# Mutating a minibinder against an Arc-like DNA binding domain-containing protein

The target was an Arc-like DNA binding domain-containing protein from Hyphomicrobiales.

Target sequence: MDRVKLLRSGVAMAVKRKNPDQYLLRMPERLRDRIQAHADQNGRSLNSEIVRALELAFPEPLSLATRISEVGRLLSAFRKVQGFETAIDVVSKEIADVMSLAVDGRDPTLDEASIEELQKALVEWNERRELELARHKRLLDAKYGEEDID

Starting minibinder, 78 residues: SAKEIFKKIAKSFGGDDELEEEIDKLFDNAESDEELNDELKKAYEKISKEVKNPKSKPVYQLIALLALFEIIRDKLLQ

Co-folded model of the target and the binder:
């Protein structure tokens, strides 16, 4: 790497070159101040706040195969701590979250047919869970009635 | 055979003996329960659907796994 070329592009960022993946970013003063204010509110450094925002805007592509393997590890970990019934519930929600990310375009390799199938399954899952919540509410109402909750 | 395919998929996702036992119970009960049989058939068809894009195979595995886990969860909440 040519040091003269790096210094000329350094833009007074005072960024220490750690490895080849560093990039010197010029920001308008007002933008930097807004980001700093958000970083302070969240208890993060300016760099951490920027990186977090960039990761949200440009997330790593989702790998369904990798996430499926992680689901299995999640099931095993939760079963040991919370029991089998809770583990199945938590893992079911994690699977639905992965499907939601895929439907939102986080895996750019999926074709439209795949996204439609995921979306259909996710809608069916959500409807099932909404009916369960309504049934649970009716059961609580029947057992305790509408209690005085001022 | 459908039972064995479900157990194989569950094992590939890190399933253990407890999960495999729940799958055995689902299929044992399905002979006398048409609604449960229909649910298991739907989940099996999603797994069996041939994919034209190799990236789509995990899609159907994920859908089938969710359906299977919801069926198991439903039985556990009885």
């Amino acid at each position: 790497m040519d040091r003269v070329k790096l210094l000329r592009s350094g833009v007074a960022m005072a960024v220490k070159r750690k490895n080849p993946d560093q990039y010197l970013l010029r920001m308008p003063e007002r933008l930097r101040d807004r980001i700093q204010a958000h970083a302070d509110q969240n208890g993060r450094s300016l760099n951490s706040e920027i990186v977090r925002a960039l990761e949200l805007a440009f997330p790593e592509p989702l790998s369904l195969a990798t996430r499926i393997s992680e689901v299995g590890r999640l099931l095993s970990a939760f079963r040991k701590v919370q029991g089998f019934e809770t583990a199945i519930d938590v893992v079911s929600k994690e699977i639905a979250d992965v499907m939601s990310l895929a439907v939102d375009g986080r895996d750019p390799t999926l074709d439209e047919a795949s996204i439609e199938e995921l979306q259909k399954a996710l809608v069916e899952w959500n409807e099932r869970r909404e009916l369960e919540l309504a049934r649970h509410k009716r059961l609580l109402d029947a057992k305790y009635g509408e209690e005085d909750i001022d | 055979s459908a039972k064995e395919i479900f157990k194989k998929i569950a094992k590939s996702f890190g399933g253990d003996d407890e999960l495999e036992e729940e799958i055995d119970k689902l299929f044992d009960n399905a002979e006398s329960d048409e609604e449960l049989n229909d649910e298991l058939k739907k989940a099996y068809e999603k797994i069996s659907k041939e994919v034209k894009n190799p990236k789509s195979k995990p899609v159907y595995q994920l859908i089938a796994l969710l359906a299977l886990f919801e069926i198991i969860r439903d039985k556990l909440l009885q």

Every structure and binding effect described here was computed rather than measured.

## 1. E70->K

With E70->K, predicted binding deteriorated sharply relative to the incumbent (the best design so far, here the starting one). On the binder's fourth helix, E70 had hydrogen-bonded to the target's S92 and W125 and formed a salt bridge with its R129. The mutant could not be placed with confidence, probably because lysine cannot accept those hydrogen bonds and brings a positive charge up to an arginine.

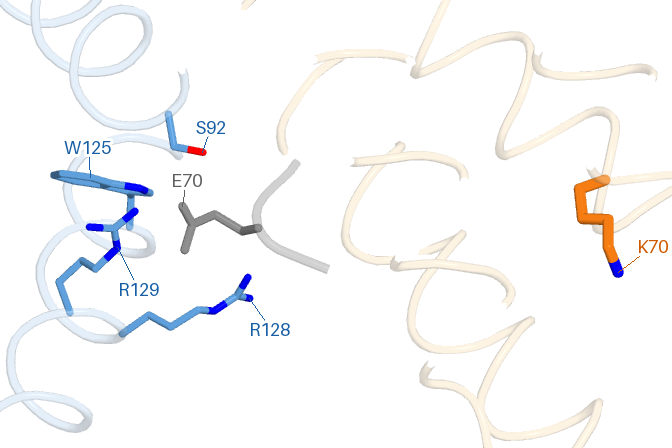
E70->K on the earlier design's pose near the target's S92, W125, R128 and R129, with the old side chain gray, the new one orange and target residues blue. Dashes in these pictures mark polar contacts in a single prediction; some don't hold up in repeat predictions, and the text doesn't count them.

## 2. D16->E/E18->M/L62->Q/L76->N

The mutant D16->E/E18->M/L62->Q/L76->N was classed as strongly affinity-reducing in the prediction. The binder's D16 and E18 had both paired with the target's R79. Its L62 had rested on the target's I68, I95, V98 and M99, and its L76 on F84 and E85. No reliable pose emerged. Polar amides may suit those largely greasy surfaces poorly, though no mutation was isolated.

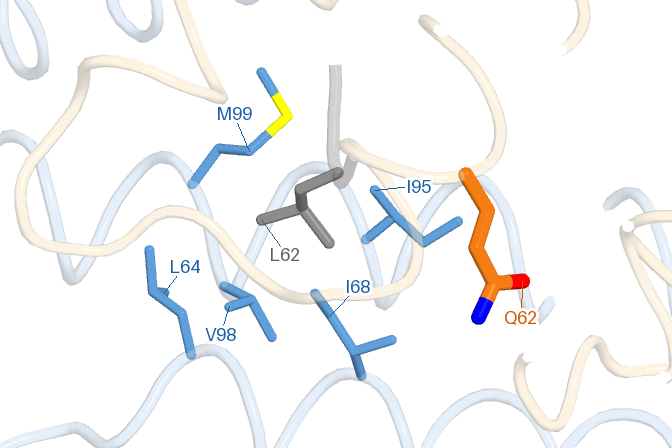
L62->Q on the earlier design's pose, with the target's I68, I95, V98 and M99.

## 3. E18->V/L65->F/E70->T/L76->K

If E18->V/L65->F/E70->T/L76->K was made, binding was expected to be much poorer. The mutations removed acids that had paired with the target's R79 and R129, enlarged a side chain that only grazed its I95, and put a charge where leucine had met its F84. Any of these could explain why the complex became uncertain.

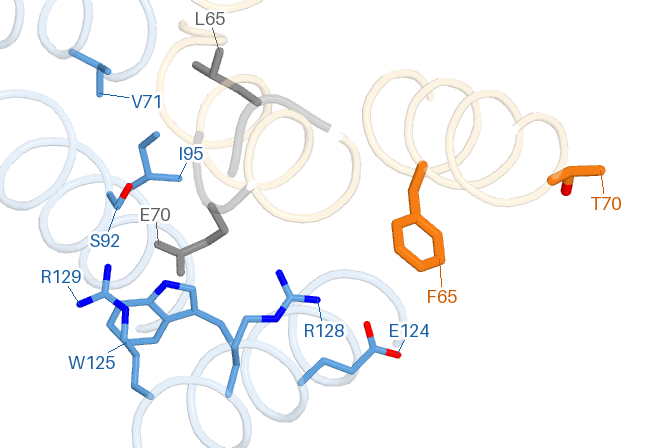
E70->T and L65->F on the earlier design's pose, with the target's S92, I95, W125 and R129.

## 4. I63->Y

For I63->Y, modelled binding fell far below the incumbent's. The binder's I63, on helix 4, had nestled against the target's E117, L118 and A121. The tyrosine mutant had no convincing pose, suggesting that this spot suits a compact hydrophobic side chain better than a large ring with a polar tip.

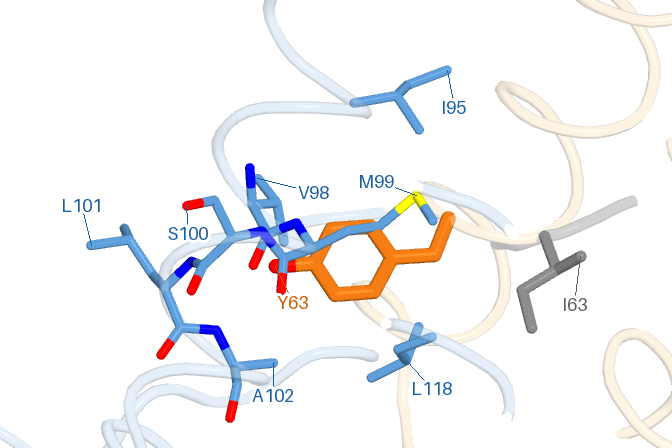
I63->Y on the earlier design's pose, with the target's I95, V98, M99 and L118.

## 5. K46->R

K46->R came out as affinity-neutral in the prediction. On the binder's third helix, K46 had formed a salt bridge with the target's E124, whereas arginine kept the charge but found no steady partner. That bridge apparently contributed little, as is common for exposed ion pairs. The incumbent kept its lysine.

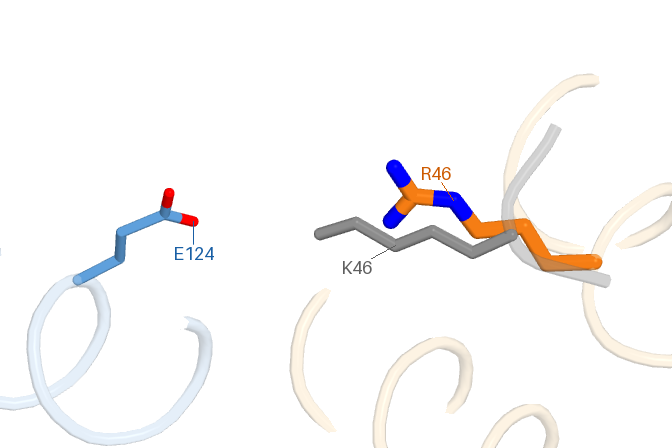
K46->R, with the target's E124.

## 6. D33->N/E35->D/V51->L/I63->K

With D33->N/E35->D/V51->L/I63->K in place, binding was expected to be far weaker. Binder positions 33, 35 and 51 had no steady target contact before or after. K63 gained a salt bridge to the target's E117 but gave up isoleucine's packing on E117, L118 and A121. Elsewhere, the binder's D16 lost the target's R79, and its L76 lost F84 and E85. Position 63 was the likeliest culprit, with an ion pair seemingly a poor trade for a snug nonpolar fit.

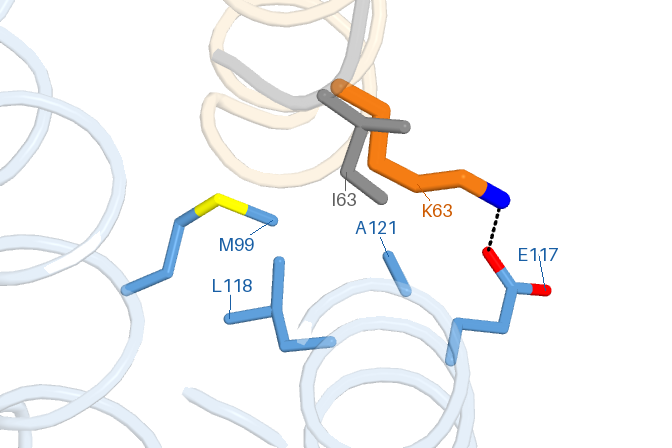
I63->K, with the target's M99, E117, L118 and A121.

## 7. D16->A/L19->V/Q61->R/E70->K

D16->A/L19->V/Q61->R/E70->K left predicted binding far worse than the incumbent's, with no dependable pose. Alanine could not keep D16's bridge to the target's R79, and valine shortened a side chain that had lain on the target's L75 and F84. The binder's Q61 had only brushed the target's I68. Since E70->K had been very damaging alone, this mutant said little about the other mutations.

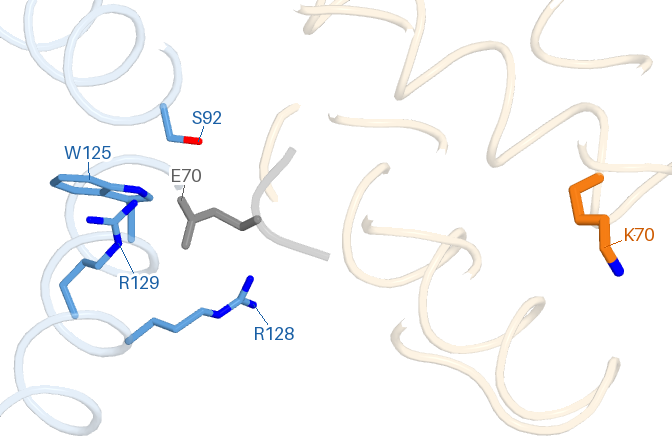
E70->K on the earlier design's pose, with the target's S92, W125, R128 and R129.

## 8. L19->A

The computed classification for L19->A was strongly affinity-reducing. From the binder's second helix, L19 had reached the target's L75 and F84, and without it the binding mode became uncertain. Alanine is probably too short to cover that hydrophobic patch, which may also have been true of valine in the previous mutant.

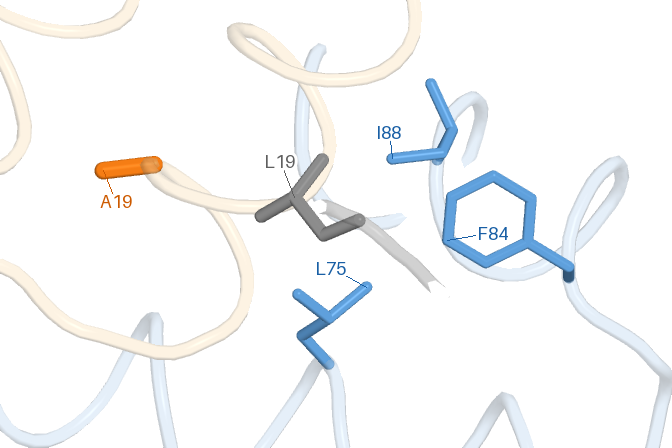
L19->A on the earlier design's pose, with the target's L75, F84 and I88.

## 9. D16->L/S56->E/V59->Q/L66->M

Making D16->L/S56->E/V59->Q/L66->M was predicted to weaken binding greatly. The binder's D16 had paired with the target's R79, and its loop residue S56 had hydrogen-bonded to S114. On helix 4, V59 had touched the target's S114 and L118, while L66 sat among S92, I95, M99 and W125. With so much of the interface altered, the lack of a clear pose could not be pinned on one mutation.

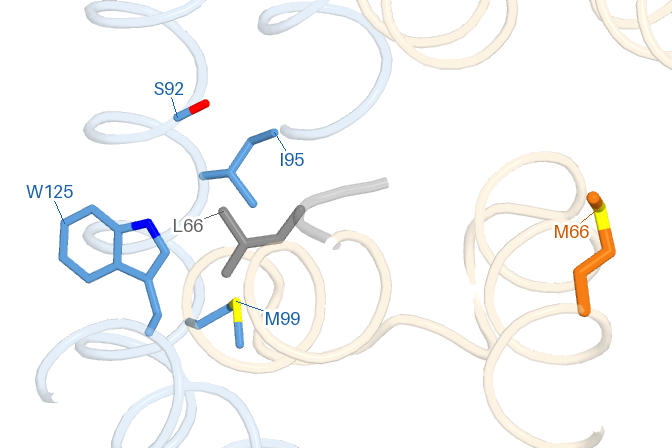
L66->M on the earlier design's pose, with the target's S92, I95, M99 and W125.

## 10. L76->K

After L76->K, modelled binding deteriorated steeply. Near the end of binder helix 4, L76 had leaned on the target's F84 and E85. Lysine might in principle pair with that glutamate, but the mutant found no trustworthy pose. Nonpolar cover for the phenylalanine probably mattered more, consistent with the earlier mutants carrying asparagine or lysine here.

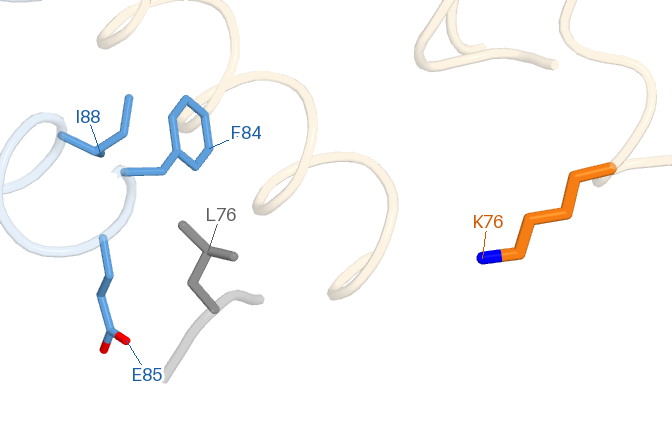
L76->K on the earlier design's pose, with the target's F84, E85 and I88.

## 11. K52->E

K52->E was classed as affinity-enhancing by prediction and became the incumbent. Neither residue at this site on binder helix 3 made steady contact with the target. Elsewhere, the binder's I72 gained packing on the target's F84, while its D74 came near the like-charged E132. The charge reversal may have acted indirectly, but the contacts did not clearly explain the gain.

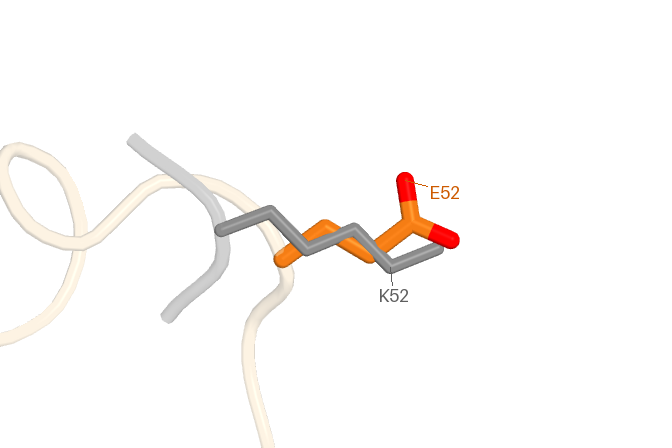
K52->E, with no target residue close enough to draw.

## 12. L77->K

If L77->K was added, binding was expected to be much poorer than the new incumbent's. The binder's penultimate residue, L77, had rested against the target's E85. Although lysine offered a complementary charge, the mutant could not be positioned reliably. Losing so peripheral a contact did not readily explain so large a drop.

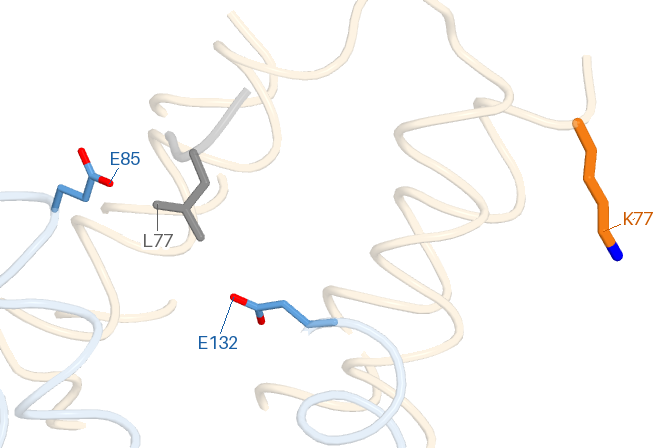
L77->K on the earlier design's pose, with the target's E85 and E132.

## 13. I9->L/L62->A/F69->L/L77->K

With I9->L/L62->A/F69->L/L77->K, predicted binding improved, and all these mutations were carried forward. Binder position 9, on helix 1, still had no steady target contact. A62 kept the target's I68 but let go of I95 and M99, and L69 touched the target's S92 where phenylalanine had met I88, V91 and I95. K77 only skimmed the target's E85.

Elsewhere, the binder's E18, P58 and L65 gained packing on the target's F84, A65 and I95, respectively, while its I72 lost F84. Smaller side chains at 62 and 69 may have let helix 4 settle differently, though no mutation could be credited individually. L77->K, so costly alone, was tolerated in this company.

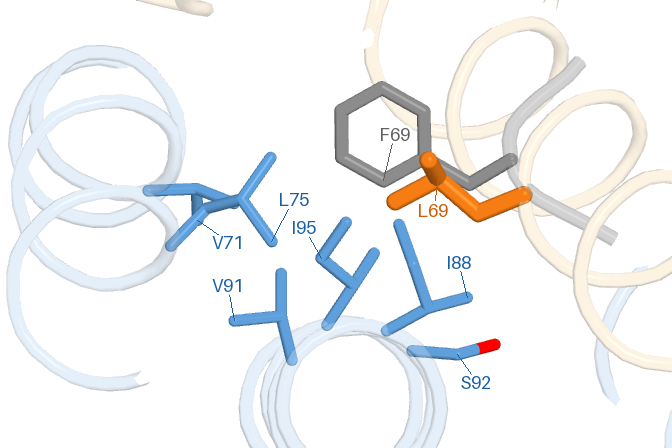
F69->L, with the target's I88, V91, S92 and I95.

## 14. E18->F/V59->L/E70->I/R73->K

E18->F/V59->L/E70->I/R73->K was computed to be strongly affinity-reducing, and its pose was unresolved. The mutant gave up E18's bridge to the target's R79 and enlarged V59, which had fitted against the target's S114 and L118. Isoleucine could not reproduce E70's polar bonds to the target's S92, W125 and R129. Lysine kept R73's charge but lacked the broad guanidinium group that had engaged the target's D89 and E132. Disrupting this polar network was a plausible cause, though not an isolated one.

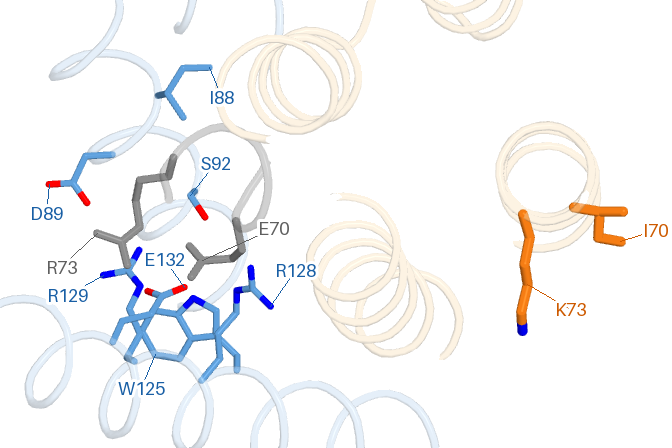
R73->K and E70->I on the earlier design's pose, with the target's D89, S92, W125, R129 and E132.

## 15. K75->R

If K75->R was made, binding was expected to be comparable, and the incumbent stood. Neither side chain at this helix 4 position held a steady target contact. The binder's F13 and D16 gained packing on the target's I95 and R79, and its E70 gained a bridge to R128, while its L19 lost the target's L75. These shifts apparently had little net effect.

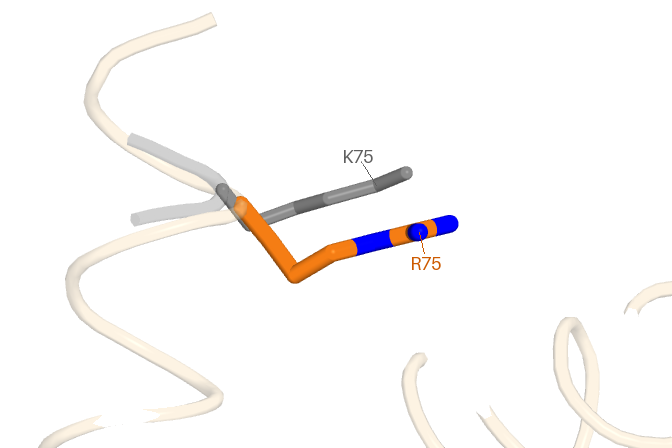
K75->R, with no target residue close enough to draw.

## 16. N29->E

With N29->E, predicted binding stayed about level, and the mutation was not kept. This site on binder helix 2 had no lasting target contact in either form, so the added charge presumably faced solvent. The binder's L69 lost its contact with the target's S92 at no evident cost.

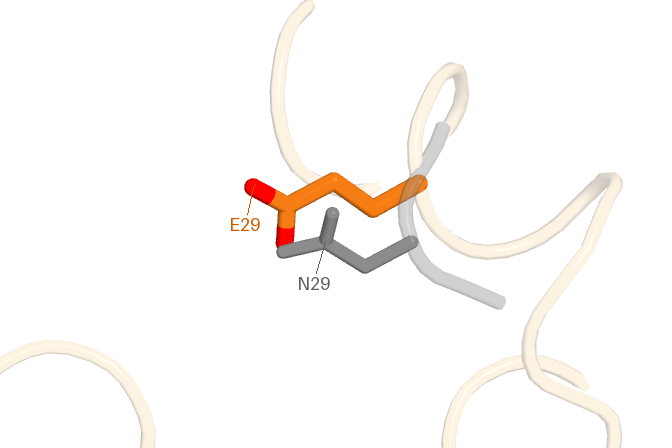
N29->E, with no target residue close enough to draw.

## 17. L9->A/E18->S/L66->M/L69->A

The prediction classed L9->A/E18->S/L66->M/L69->A as strongly affinity-reducing, with no secure pose. The binder's L9 had made no steady target contact, though it may have supported the fold. E18 had engaged the target's R79 and F84, L69 its S92, and L66 its S92, I95, A96, M99 and W125. Shrinking side chains while swapping L66 for a more flexible methionine may have loosened the fit, but the effects could not be separated.

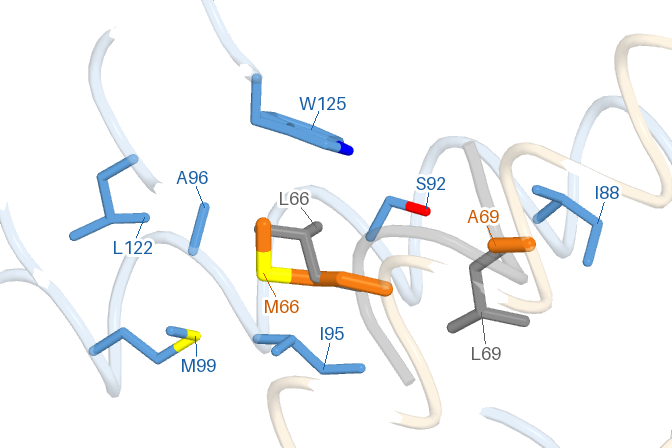
L66->M and L69->A, with the target's I88, S92, I95, M99 and W125.

## 18. L66->G

With L66->G, binding was expected to be far poorer. Glycine removed the side chain that had filled the space among the target's S92, I95, A96, M99 and W125, and no credible pose remained. The empty pocket and glycine's tendency to destabilize helices probably both contributed. The earlier methionine mutants hinted that shape matters too, although both carried other mutations.

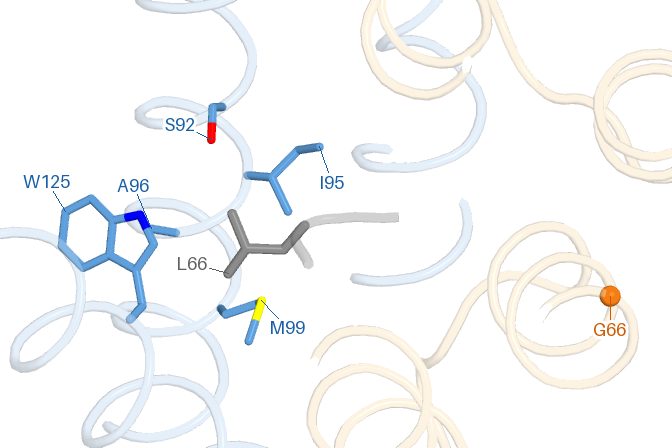
L66->G on the earlier design's pose, with the target's S92, I95, A96, M99 and W125.

## What the predictions favor

The best design overall was mutant 13, carrying I9->L/K52->E/L62->A/F69->L/L77->K. It had a confidently modelled interface and was predicted to bind far better than the start.

Final sequence: SAKEIFKKLAKSFGGDDELEEEIDKLFDNAESDEELNDELKKAYEKISKEVENPKSKPVYQAIALLALLEIIRDKLKQ

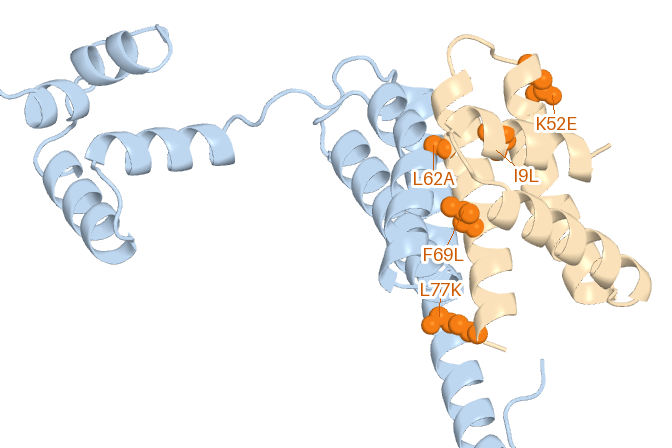
The final complex, with the target pale blue, the binder pale orange and the side chains that differ from the start as orange spheres.

The predictions favor a binder whose fourth helix lays well-fitted aliphatic side chains along the target's helices. That means isoleucine at 63 against the target's L118 and A121, and leucine at 66 among its I95, M99 and W125. Leucines at binder positions 19 and 76 cover the target's F84. More bulk is not always preferred, since alanine at 62 and leucine at 69 belonged to the best combination.

Among polar contacts, the best support is for glutamate at binder position 70, facing the target's S92, W125 and R129. The best design also kept R73 opposite the target's D89 and E132, and D16 and E18 beside its R79, although these were never tested alone. Glutamate at 52 is favored for unclear reasons, while positions 29, 46 and 75 tolerated the substitutions tried.

The predictions argue against a positive charge at binder positions 63, 70 or 76, a large ring at 63, and stripping the side chain at 19 or 66. Lysine at 77 is supported only alongside the mutations that accompanied it.